A phenylalanine on one of the target's helices sits among the residues that the starting binder touches, with a leucine-bearing loop and a few charged side chains sharing the site. The target is a YgjP-like metallopeptidase domain-containing protein from Pseudomonadota, possibly just one domain of it, and the binder is a helical minibinder of 81 residues.

Target sequence: MHRIRLGDEEVPYLLRRSPRRRTIGLRIDQSGLTVSVPTRAPQRAWETVLREKSGWVLDKLEEMRARSIPDISWRDGELLPFLGGPIELLVERGTPRARPALGDGQLRVALPDPTDTSALQTRVVQWYRREALTFFQHRVEFYARQLDVSVSRLGLSSARTRWGSCTSGGNIRLNWRLIKAPPAVIDYVVVHELAHLIELNHSPSFWKIVAQLCPDYTALRTLLREHAAHYHRF

Starting binder: MSDSPNNGNIAPSLRPFREAKSEEQAAALLRQQYSPETLKVIKRQIEERYNPLKEYADVSPSIKKNAEFYKRALEFFKKLL

Computed backbone of the complex, before any changes:
Amino acid sequence: MHRIRLGDEEVPYLLRRSPRRRTIGLRIDQSGLTVSVPTRAPQRAWETVLREKSGWVLDKLEEMRARSIPDISWRDGELLPFLGGPIELLVERGTPRARPALGDGQLRVALPDPTDTSALQTRVVQWYRREALTFFQHRVEFYARQLDVSVSRLGLSSARTRWGSCTSGGNIRLNWRLIKAPPAVIDYVVVHELAHLIELNHSPSFWKIVAQLCPDYTALRTLLREHAAHYHRF
Amino acid sequence: MSDSPNNGNIAPSLRPFREAKSEEQAAALLRQQYSPETLKVIKRQIEERYNPLKEYADVSPSIKKNAEFYKRALEFFKKLL
């Protein structure tokens, strides 16, 4: 199995050599990226093609991953990601007096009609957003202190095209869905956005700051990309 | 990512621990359902869930409760094996 960096991501691929081929071909399906090359093609030849087509490759891989992920049924017993592992929905008939609560690996939600999937989803998302803001605020404060930077405001985002943003004024937004990822992945995104308060561009100096706080950032970034569709299921 | 016997989902494997009348009953149910080798895999999965969470237990009551649950489960599975 081969790997290549496309943009900011490490992409695994299967290499196939064929004596009947005259050109380099790219195929993307549910099993991933396959690169088919002439028998004597040099590695730099297909790496050049991959880099030239990196946008298409990355978009297609994300599309294929999203198609392979089952829809959420929004019922009792459903497993949802939280901080890198599953939690189980426990849906009970009752008045929704108390907010949903996590205990014993289960997120307890009370509804007058347990089959009302819209109401269930609304209650679950509200819980996720509250947990996300609490966790992100803690981690942003922790890393902001280490970098000796000031954050003007932290807020949540629902954007599907990015996990975080930082304005020149020090306003940080983090996608609430990020709370589904392992804490180390969340920390990487937090550090990435805080580093923009020091280095606006993704220069070598920017990545030096990120690497000092998150030495495993390349692997964490890859993990986030590979699971992004899973985290966006709701 | 692993080819685990429960497909990475430890929640059903923890039901006897969560719901049995006693630890002895939970142990009996788990040994009936799983081989010793499989129970070792489940214990590792519990540990892999617990270790990242324990570092963040003081961040929120939800995380604390969840970490404490996995800690109790891990201690139970250590005795089981």
């Amino acid at each position: 199995m081969h790997r290549i960096r496309l943009g900011d991501e490490e992409v695994p691929y299967l290499l196939r050599r064929s004596p009947r081929r005259r050109t380099i071909g790219l195929r993307i399906d549910q099993s991933g990226l396959t690169v088919s090359v002439p028998t004597r093609a040099p590695q730099r030849a297909w790496e050049t093609v991959l880099r030239e087509k990196s946008g298409w490759v990355l978009d297609k891989l994300e599309e294929m991953r999203a198609r392979s992920i089952p829809d959420i049924s929004w019922r009792d017993g459903e497993l949802l990601p939280f901080l890198g592992g599953p939690i189980e929905l426990l849906v009970e008939r009752g008045t929704p007096r108390a907010r949903p609560a996590l205990g014993d690996g289960q997120l307890r939600v009370a509804l007058p009609d347990p089959t009302d999937t819209s109401a269930l989803q609304t209650r679950v998302v509200q819980w996720y957003r509250r947990e996300a803001l609490t966790f992100f605020q803690h981690r942003v404060e922790f890393y902001a202190r280490q970098l000796d930077v000031s954050v003007s405001r932290l807020g949540l985002s629902s954007a599907r095209t990015r996990w975080g943003s930082c304005t020149s004024g020090g306003n940080i937004r983090l996608n609430w869905r990020l709370i589904k990822a392992p804490p180390a992945v969340i920390d990487y995104v937090v550090v990435h956005e805080l580093a923009h308060l020091i280095e606006l561009n993704h220069s070598p100096s920017f990545w030096k700051i990120v690497a000092q706080l998150c030495p495993d950032y390349t692997a964490l970034r890859t993990l986030l990309r590979e699971h992004a569709a899973h985290y966006h299921r709701f | 990512m692993s080819d685990s016997p429960n497909n990475g989902n430890i929640a059903p494997s923890l039901r006897p621990f969560r719901e049995a009348k006693s630890e002895e009953q939970a142990a009996a149910l788990l040994r009936q359902q799983y081989s010793p080798e499989t129970l070792k895999v489940i214990k590792r999965q519990i540990e892999e869930r617990y270790n990242p969470l324990k570092e963040y237990a003081d961040v929120s009551p939800s995380i604390k409760k969840n970490a404490e649950f996995y800690k109790r489960a891990l201690e139970f599975f250590k005795k089981l094996l």

Every structure and every effect on binding described here is computed by a predictive model, not measured.

That phenylalanine is Phe135, met by the binder's Tyr56, Val59 and Ile63. Binder Arg49 lies against the target's Phe82 to Gly85 stretch, and Arg18 and Arg72 form salt bridges with target Glu88 and Asp104. Among the residues named below, those numbered up to 72 are the binder's and the rest are the target's. Each variant is made from and compared with the current lead, initially the starting design.

Problem: What follows from A11K in helix 1 and F69Y in helix 4?

Solution: Predicted binding is essentially unchanged, so the starting design stays. Ala11 only grazes target Leu79 and Glu88, and lysine finds no lasting partner. Tyr69 rests on Asp104 and Gly105 just as phenylalanine does, so its hydroxyl appears to add little.

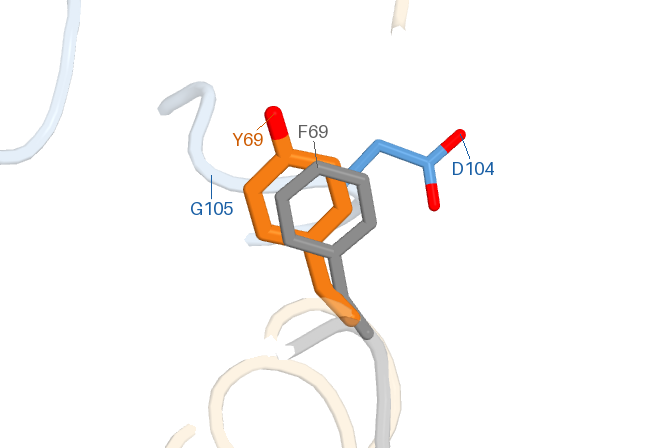
F69Y beside target Asp104 and Gly105, with the old side chain gray, the new one orange and target residues blue. In every panel, a dashed line is a polar contact in that particular model; the description keeps to bonds found in a majority of the models.

Problem: How does the binder fare with S4M in the N-terminal loop and Y56F in helix 3?

Solution: Predicted affinity is higher, and this variant becomes the current lead. Phe56 gives up tyrosine's hydrogen bond to target Asp187, keeps Phe135, Arg139 and Pro183, and adds His138. Neither residue at position 4 holds a steady contact. A less polar ring may suit this patch, though the two substitutions are not separated.

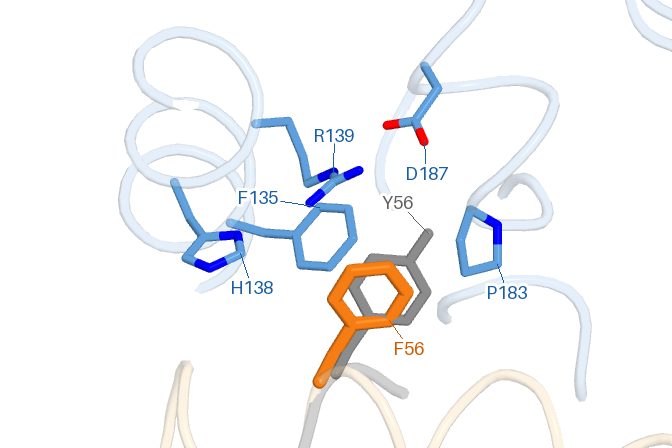
Y56F with target Phe135, His138, Arg139, Pro183 and Asp187.

Problem: What happens with S2M in the N-terminal loop and R49Y in helix 3?

Solution: Predicted binding is improved, and both are carried forward. In the previous lead, Arg49 hydrogen-bonds to the backbone of target Gly84 and touches Gly85. Tyr49 bonds to the Phe82 backbone and lies across both glycines. Glycines leave the backbone exposed, which plausibly suits a flat ring with a polar tip. Position 2 has no stable contact before or after, although a contribution cannot be excluded.

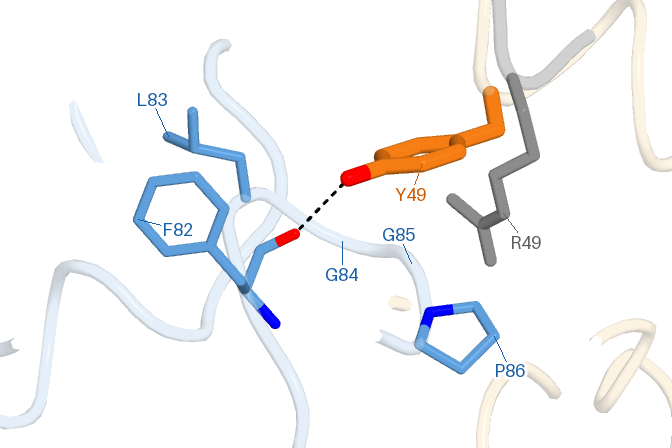
R49Y with the target segment from Phe82 to Pro86.

Problem: What is the effect of F56E and V59P, both in helix 3?

Solution: Predicted affinity is far lower, and the current lead stands. Phe56 and Val59 together cover target Phe135 and His138, whereas the variant cannot be placed on the target with confidence. Glutamate puts a charge where a ring was packed, and proline can disrupt a helix, so either could be responsible.

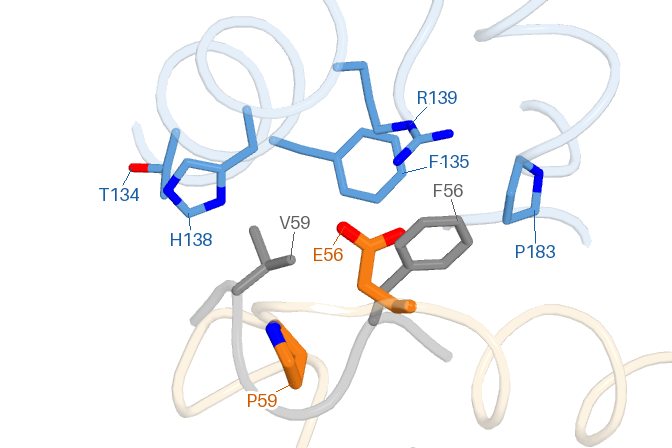
F56E and V59P with target Thr134, Phe135, His138, Arg139 and Pro183.

Problem: How do M4I in the N-terminal loop and I63V in helix 4 compare with the current lead?

Solution: There is no clear change in predicted binding, and neither is kept. Position 4 still lacks a steady partner. Ile63 reaches target Phe82, Leu83 and Phe135, while the shorter valine reaches only Leu83. A smaller nonpolar side chain seems tolerable here.

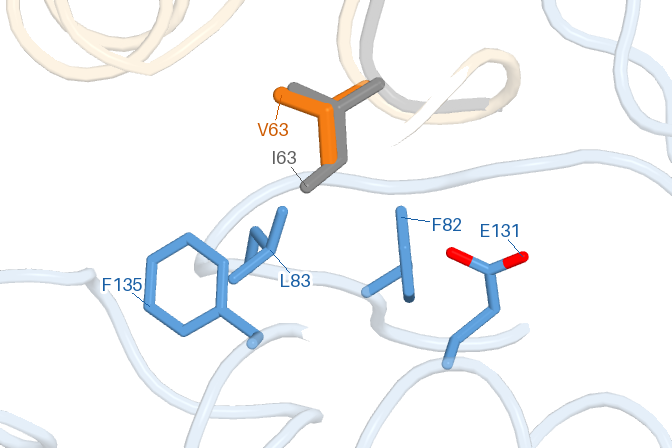
I63V with target Phe82, Leu83, Glu131 and Phe135.

Problem: What comes of P52M and V59E in helix 3?

Solution: Predicted binding is reduced, so both are dropped. Met52 keeps proline's contact with target Pro183 and adds Leu83. Glu59 retains Phe135 and His138 and forms a salt bridge with Arg139, but loses valine's contact with Thr134. The binder shifts, separating Ile10, Ala11 and Leu53 from their partners. The new charge pair apparently does not repay the lost packing.

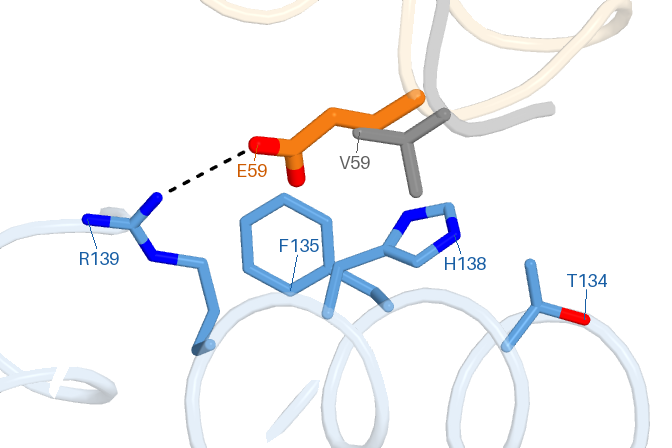
V59E with target Thr134, Phe135, His138 and Arg139.

Problem: What do L53H and F56Y, both in helix 3, do?

Solution: They give lower predicted affinity and are set aside. His53 touches target Leu83 as leucine does, and Tyr56 keeps phenylalanine's partners while hydrogen-bonding to Arg139. Elsewhere, Ile10 leaves Pro86. Both substitutions bring polar atoms into nonpolar packing, where shedding water may cost more than the bond returns.

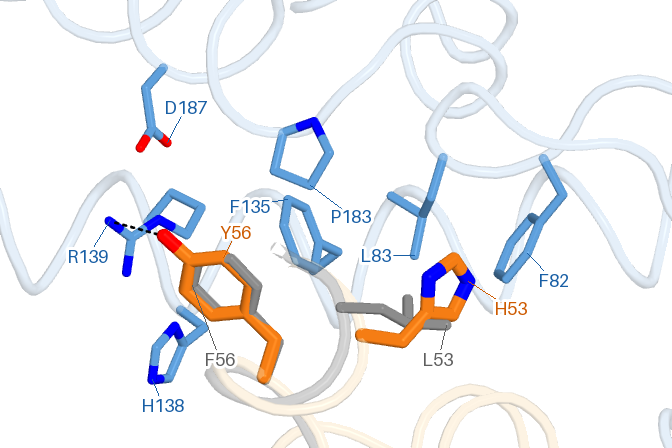
F56Y and L53H with target Phe82, Leu83, Phe135, His138, Arg139, Pro183 and Asp187.

Problem: How does a variant with N7F in the N-terminal loop and I10L in helix 1 fare?

Solution: Predicted affinity rises, making this the current lead. Asn7 has no steady partner, but Phe7 settles against target Leu80, Pro81, Gly85 and Pro86. Leu10 keeps isoleucine's contact with Pro86, and Met4 now reaches His227. Burying more nonpolar surface with the loop is a likely explanation, though neither substitution is tested alone.

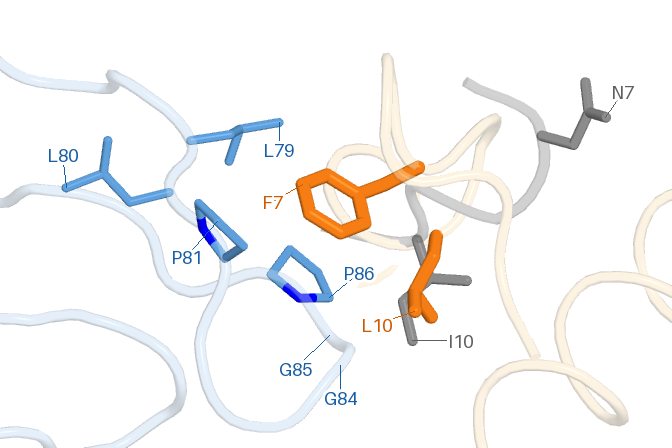
N7F and I10L with target Leu79 to Pro81 and Gly84 to Pro86, the old binder laid onto the new pose.

Problem: What results from M1H at the N-terminus and P52I in helix 3?

Solution: Predicted binding stays about level, and the current lead remains. Met1 rests on target Pro182, Val185 and Leu223, contacts that histidine does not keep. Met2 and Met4 move onto Leu223, perhaps compensating. Ile52 touches Pro183 just as proline does.

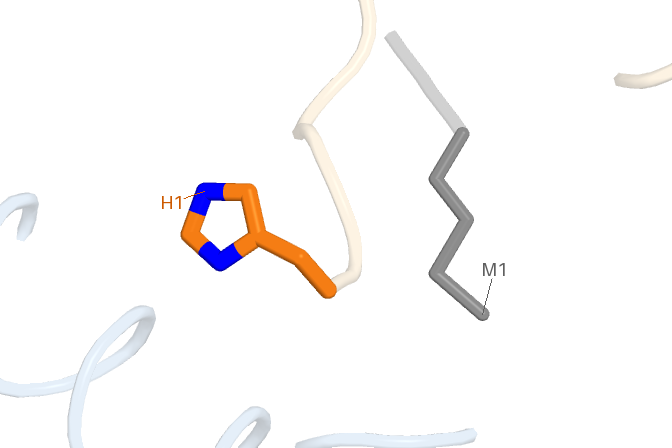
M1H, with the old binder laid onto the new pose and no target residue close enough to draw.

Problem: What happens with A11Y in helix 1 and Y49V in helix 3?

Solution: Predicted affinity is lower, and the pair is discarded. Tyr49 spans target Leu83 to Pro86 and bonds to the Phe82 backbone, whereas valine touches only Gly85. Tyr11 keeps alanine's contact with Pro86 but trades Leu79 for Gly85, and the pose shifts. Valine is probably too short to cover the loop, though the added bulk at 11 may also matter.

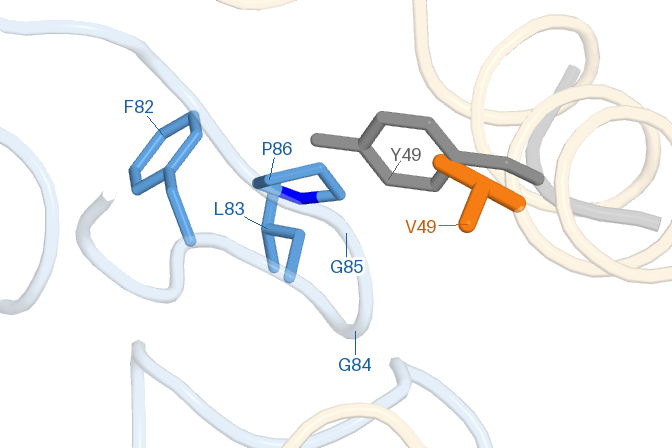
Y49V with target Phe82 to Pro86.

Problem: What is the effect of F56L in helix 3 and R72L in helix 4?

Solution: This variant has reduced predicted binding and is not kept. Leu56 holds target Phe135, Arg139 and Pro183 but misses His138. Leu72 loses arginine's salt bridge with Asp104 and finds no replacement. Either loss could explain the decline.

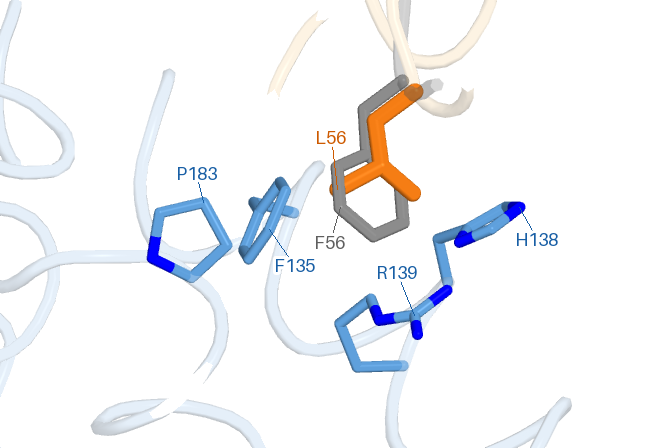
F56L with target Phe135, His138, Arg139 and Pro183.

Problem: How do F56W in helix 3 and S62E in helix 4 perform?

Solution: Predicted affinity falls, leaving the current lead in place. Trp56 has the same partners as phenylalanine. Ser62 hydrogen-bonds to target Glu131; Glu62 instead bonds to Trp127 and the Leu102 backbone, but brings its negative charge close to Glu131. Repulsion is a plausible cause, although tryptophan's bulk cannot be ruled out.

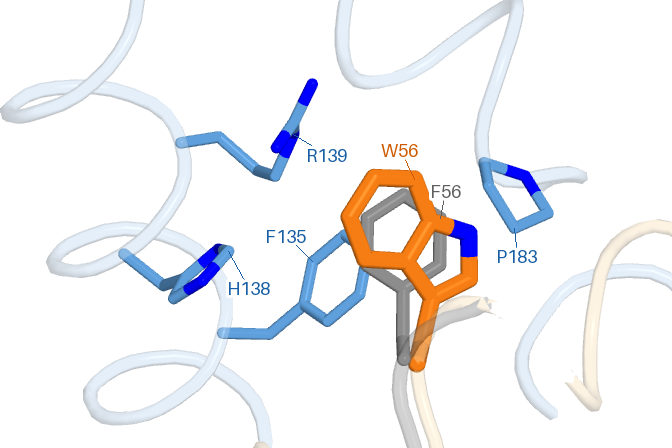
F56W with target Phe135, His138, Arg139 and Pro183.

Problem: What follows from L53F in helix 3 and F69N in helix 4?

Solution: Predicted binding is reduced, and neither is retained. Phe53 adds target Phe82 to leucine's contact with Leu83, while Asn69 keeps Asp104 but loses Gly105. The binder repositions, and Met4 leaves His227. Crowding at 53 or the missing ring at 69 could underlie the result.

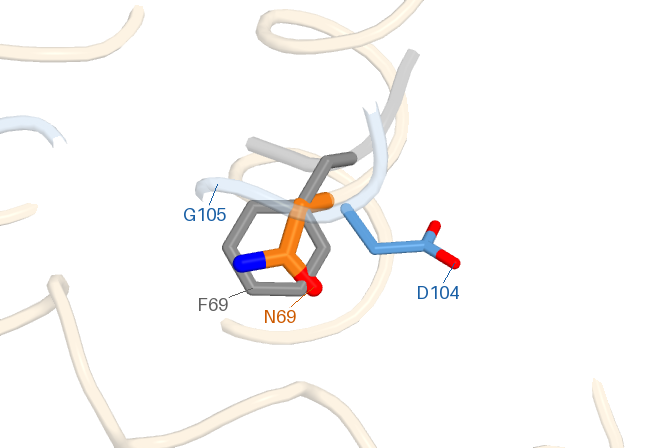
F69N with target Asp104 and Gly105.

Problem: What do A11L in helix 1 and I63R in helix 4 do?

Solution: Predicted affinity is much lower, so the current lead holds. Arg63 forms a salt bridge with target Glu131 and still touches Phe135, but abandons isoleucine's contacts with Phe82 and Leu83. Leu11 keeps Pro86 and loses Leu79, and the pose moves. Since valine is tolerated at 63, the likelier problem is a long, charged side chain in a nonpolar spot.

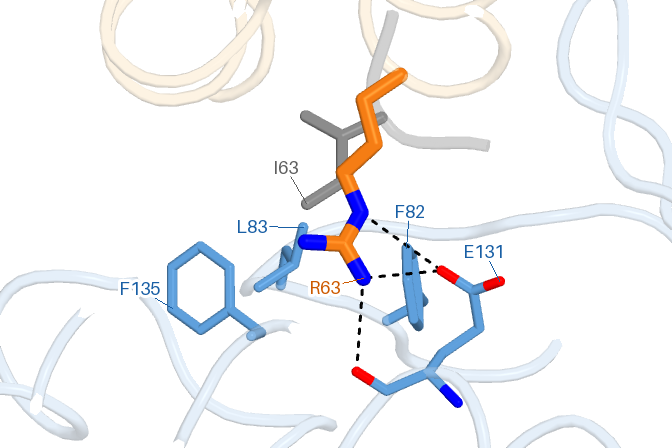
I63R with target Phe82, Leu83, Glu131 and Phe135.

Problem: What comes of F7H in the N-terminal loop and A11I in helix 1?

Solution: Predicted binding is little changed, and the variant is not adopted. His7 gives up phenylalanine's packing and only brushes target Gly84, Gly85 and His227. Ile11 keeps Pro86 but not Leu79. In the shifted pose, Ser13 bonds to Glu88 and Arg15 pairs with Asp76, which may offset the losses. Phe7 therefore seems useful without being essential.

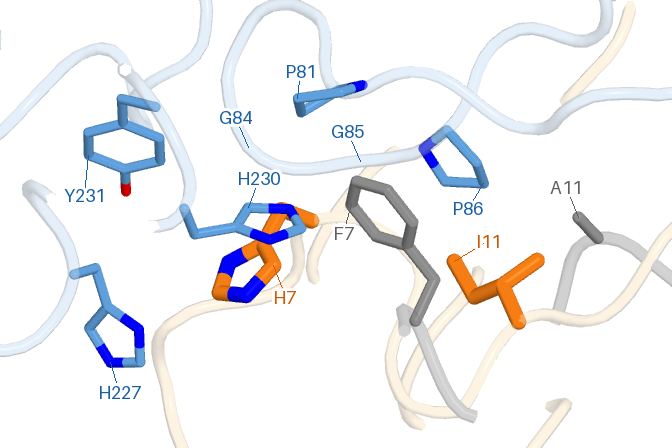
F7H and A11I with target Pro81, Gly84 to Pro86, His227, His230 and Tyr231, the old binder laid onto the new pose.

Problem: How does the binder fare with Y49F and F56M in helix 3?

Solution: Lower predicted affinity rules this variant out. Phe49 still covers target Gly84 to Pro86, but has no hydroxyl for the Phe82 backbone and loses Leu83. Met56 keeps Phe135 and Pro183 while losing His138 and Arg139. Both positions give something up, so the cost cannot be assigned to one.

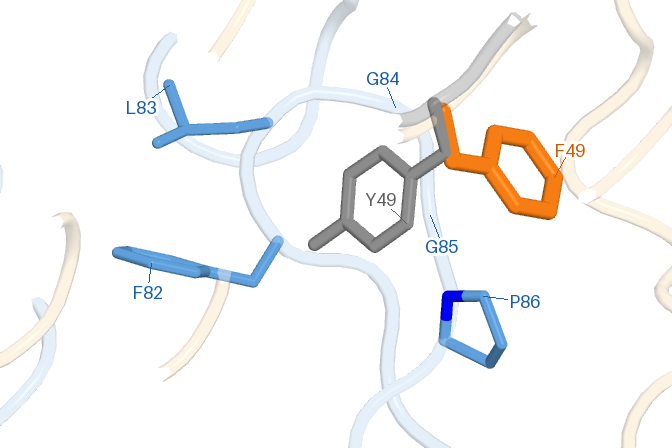
Y49F with target Phe82 to Pro86.

Problem: What happens when Y49F in helix 3 is paired with F69R in helix 4?

Solution: Predicted binding is reduced, and the current lead stays. Phe49 again lacks the bond to target Phe82. Arg69 keeps Asp104 and Gly105 and adds a hydrogen bond to the Pro86 backbone, while the pose shifts. Every variant that replaces Tyr49 loses ground, which suggests that its hydroxyl matters, though each also carries another substitution.

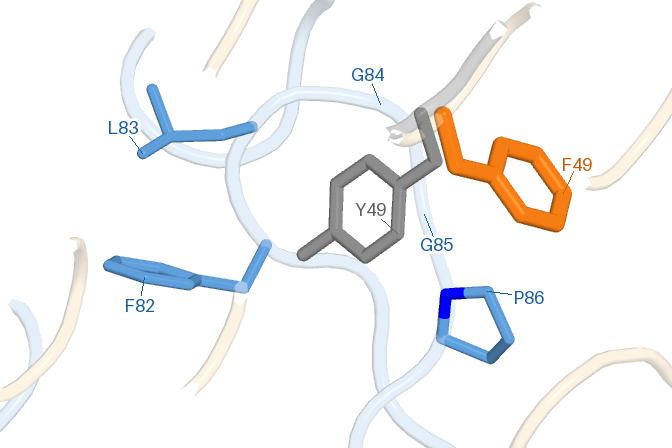
Y49F alongside target Phe82, Leu83, Gly84, Gly85 and Pro86.

Problem: What results from M2L in the N-terminal loop and F56L in helix 3?

Solution: Predicted affinity is about the same, and neither is carried forward. Leu2, like methionine, merely skims target Gly84 to Pro86. Leu56 again misses His138, now with no evident cost. This points to R72L, and its lost salt bridge, as the likelier cause of the earlier decline with F56L.

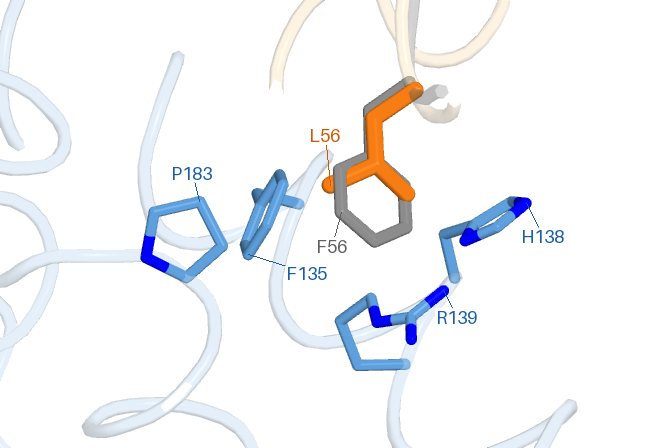
F56L alongside target Phe135, His138, Arg139 and Pro183.

The best design overall carries S2M, S4M, N7F, I10L, R49Y and Y56F. Its interface is modelled with confidence, and its predicted binding is far better than that of the starting design.

Best design: MMDMPNFGNLAPSLRPFREAKSEEQAAALLRQQYSPETLKVIKRQIEEYYNPLKEFADVSPSIKKNAEFYKRALEFFKKLL

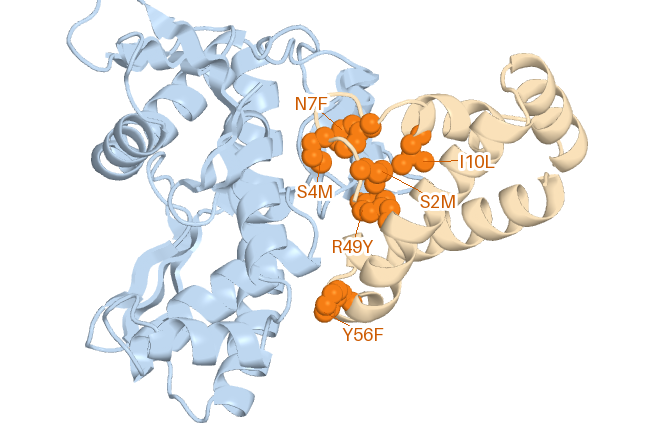
The whole final complex, with the target pale blue, the binder pale orange and side chains that differ from the start as orange spheres.

For this target, the predictions favor nonpolar packing around Phe135 and Leu83. That means phenylalanine at binder position 56, with leucine tolerated, valine at 59, leucine at 53, and isoleucine or valine at 63. They favor tyrosine at 49, whose ring covers the target's glycine-rich loop while it bonds to the Phe82 backbone. Phe7, Leu10 and a small Ala11 extend the interface around Pro86, although the contacts of the N-terminal region look more interchangeable.

At the polar edges, the favored design keeps Ser60 and Ser62 against target Glu131, Arg18 against Glu88, and Arg72 with an aromatic residue at 69 against Asp104. The predictions argue against variants that put charge at 56, 59 or 63, proline at 59, or an acid beside Glu131, and against those that remove the hydroxyl at 49. An added salt bridge or hydrogen bond is not expected to help when it displaces nonpolar packing.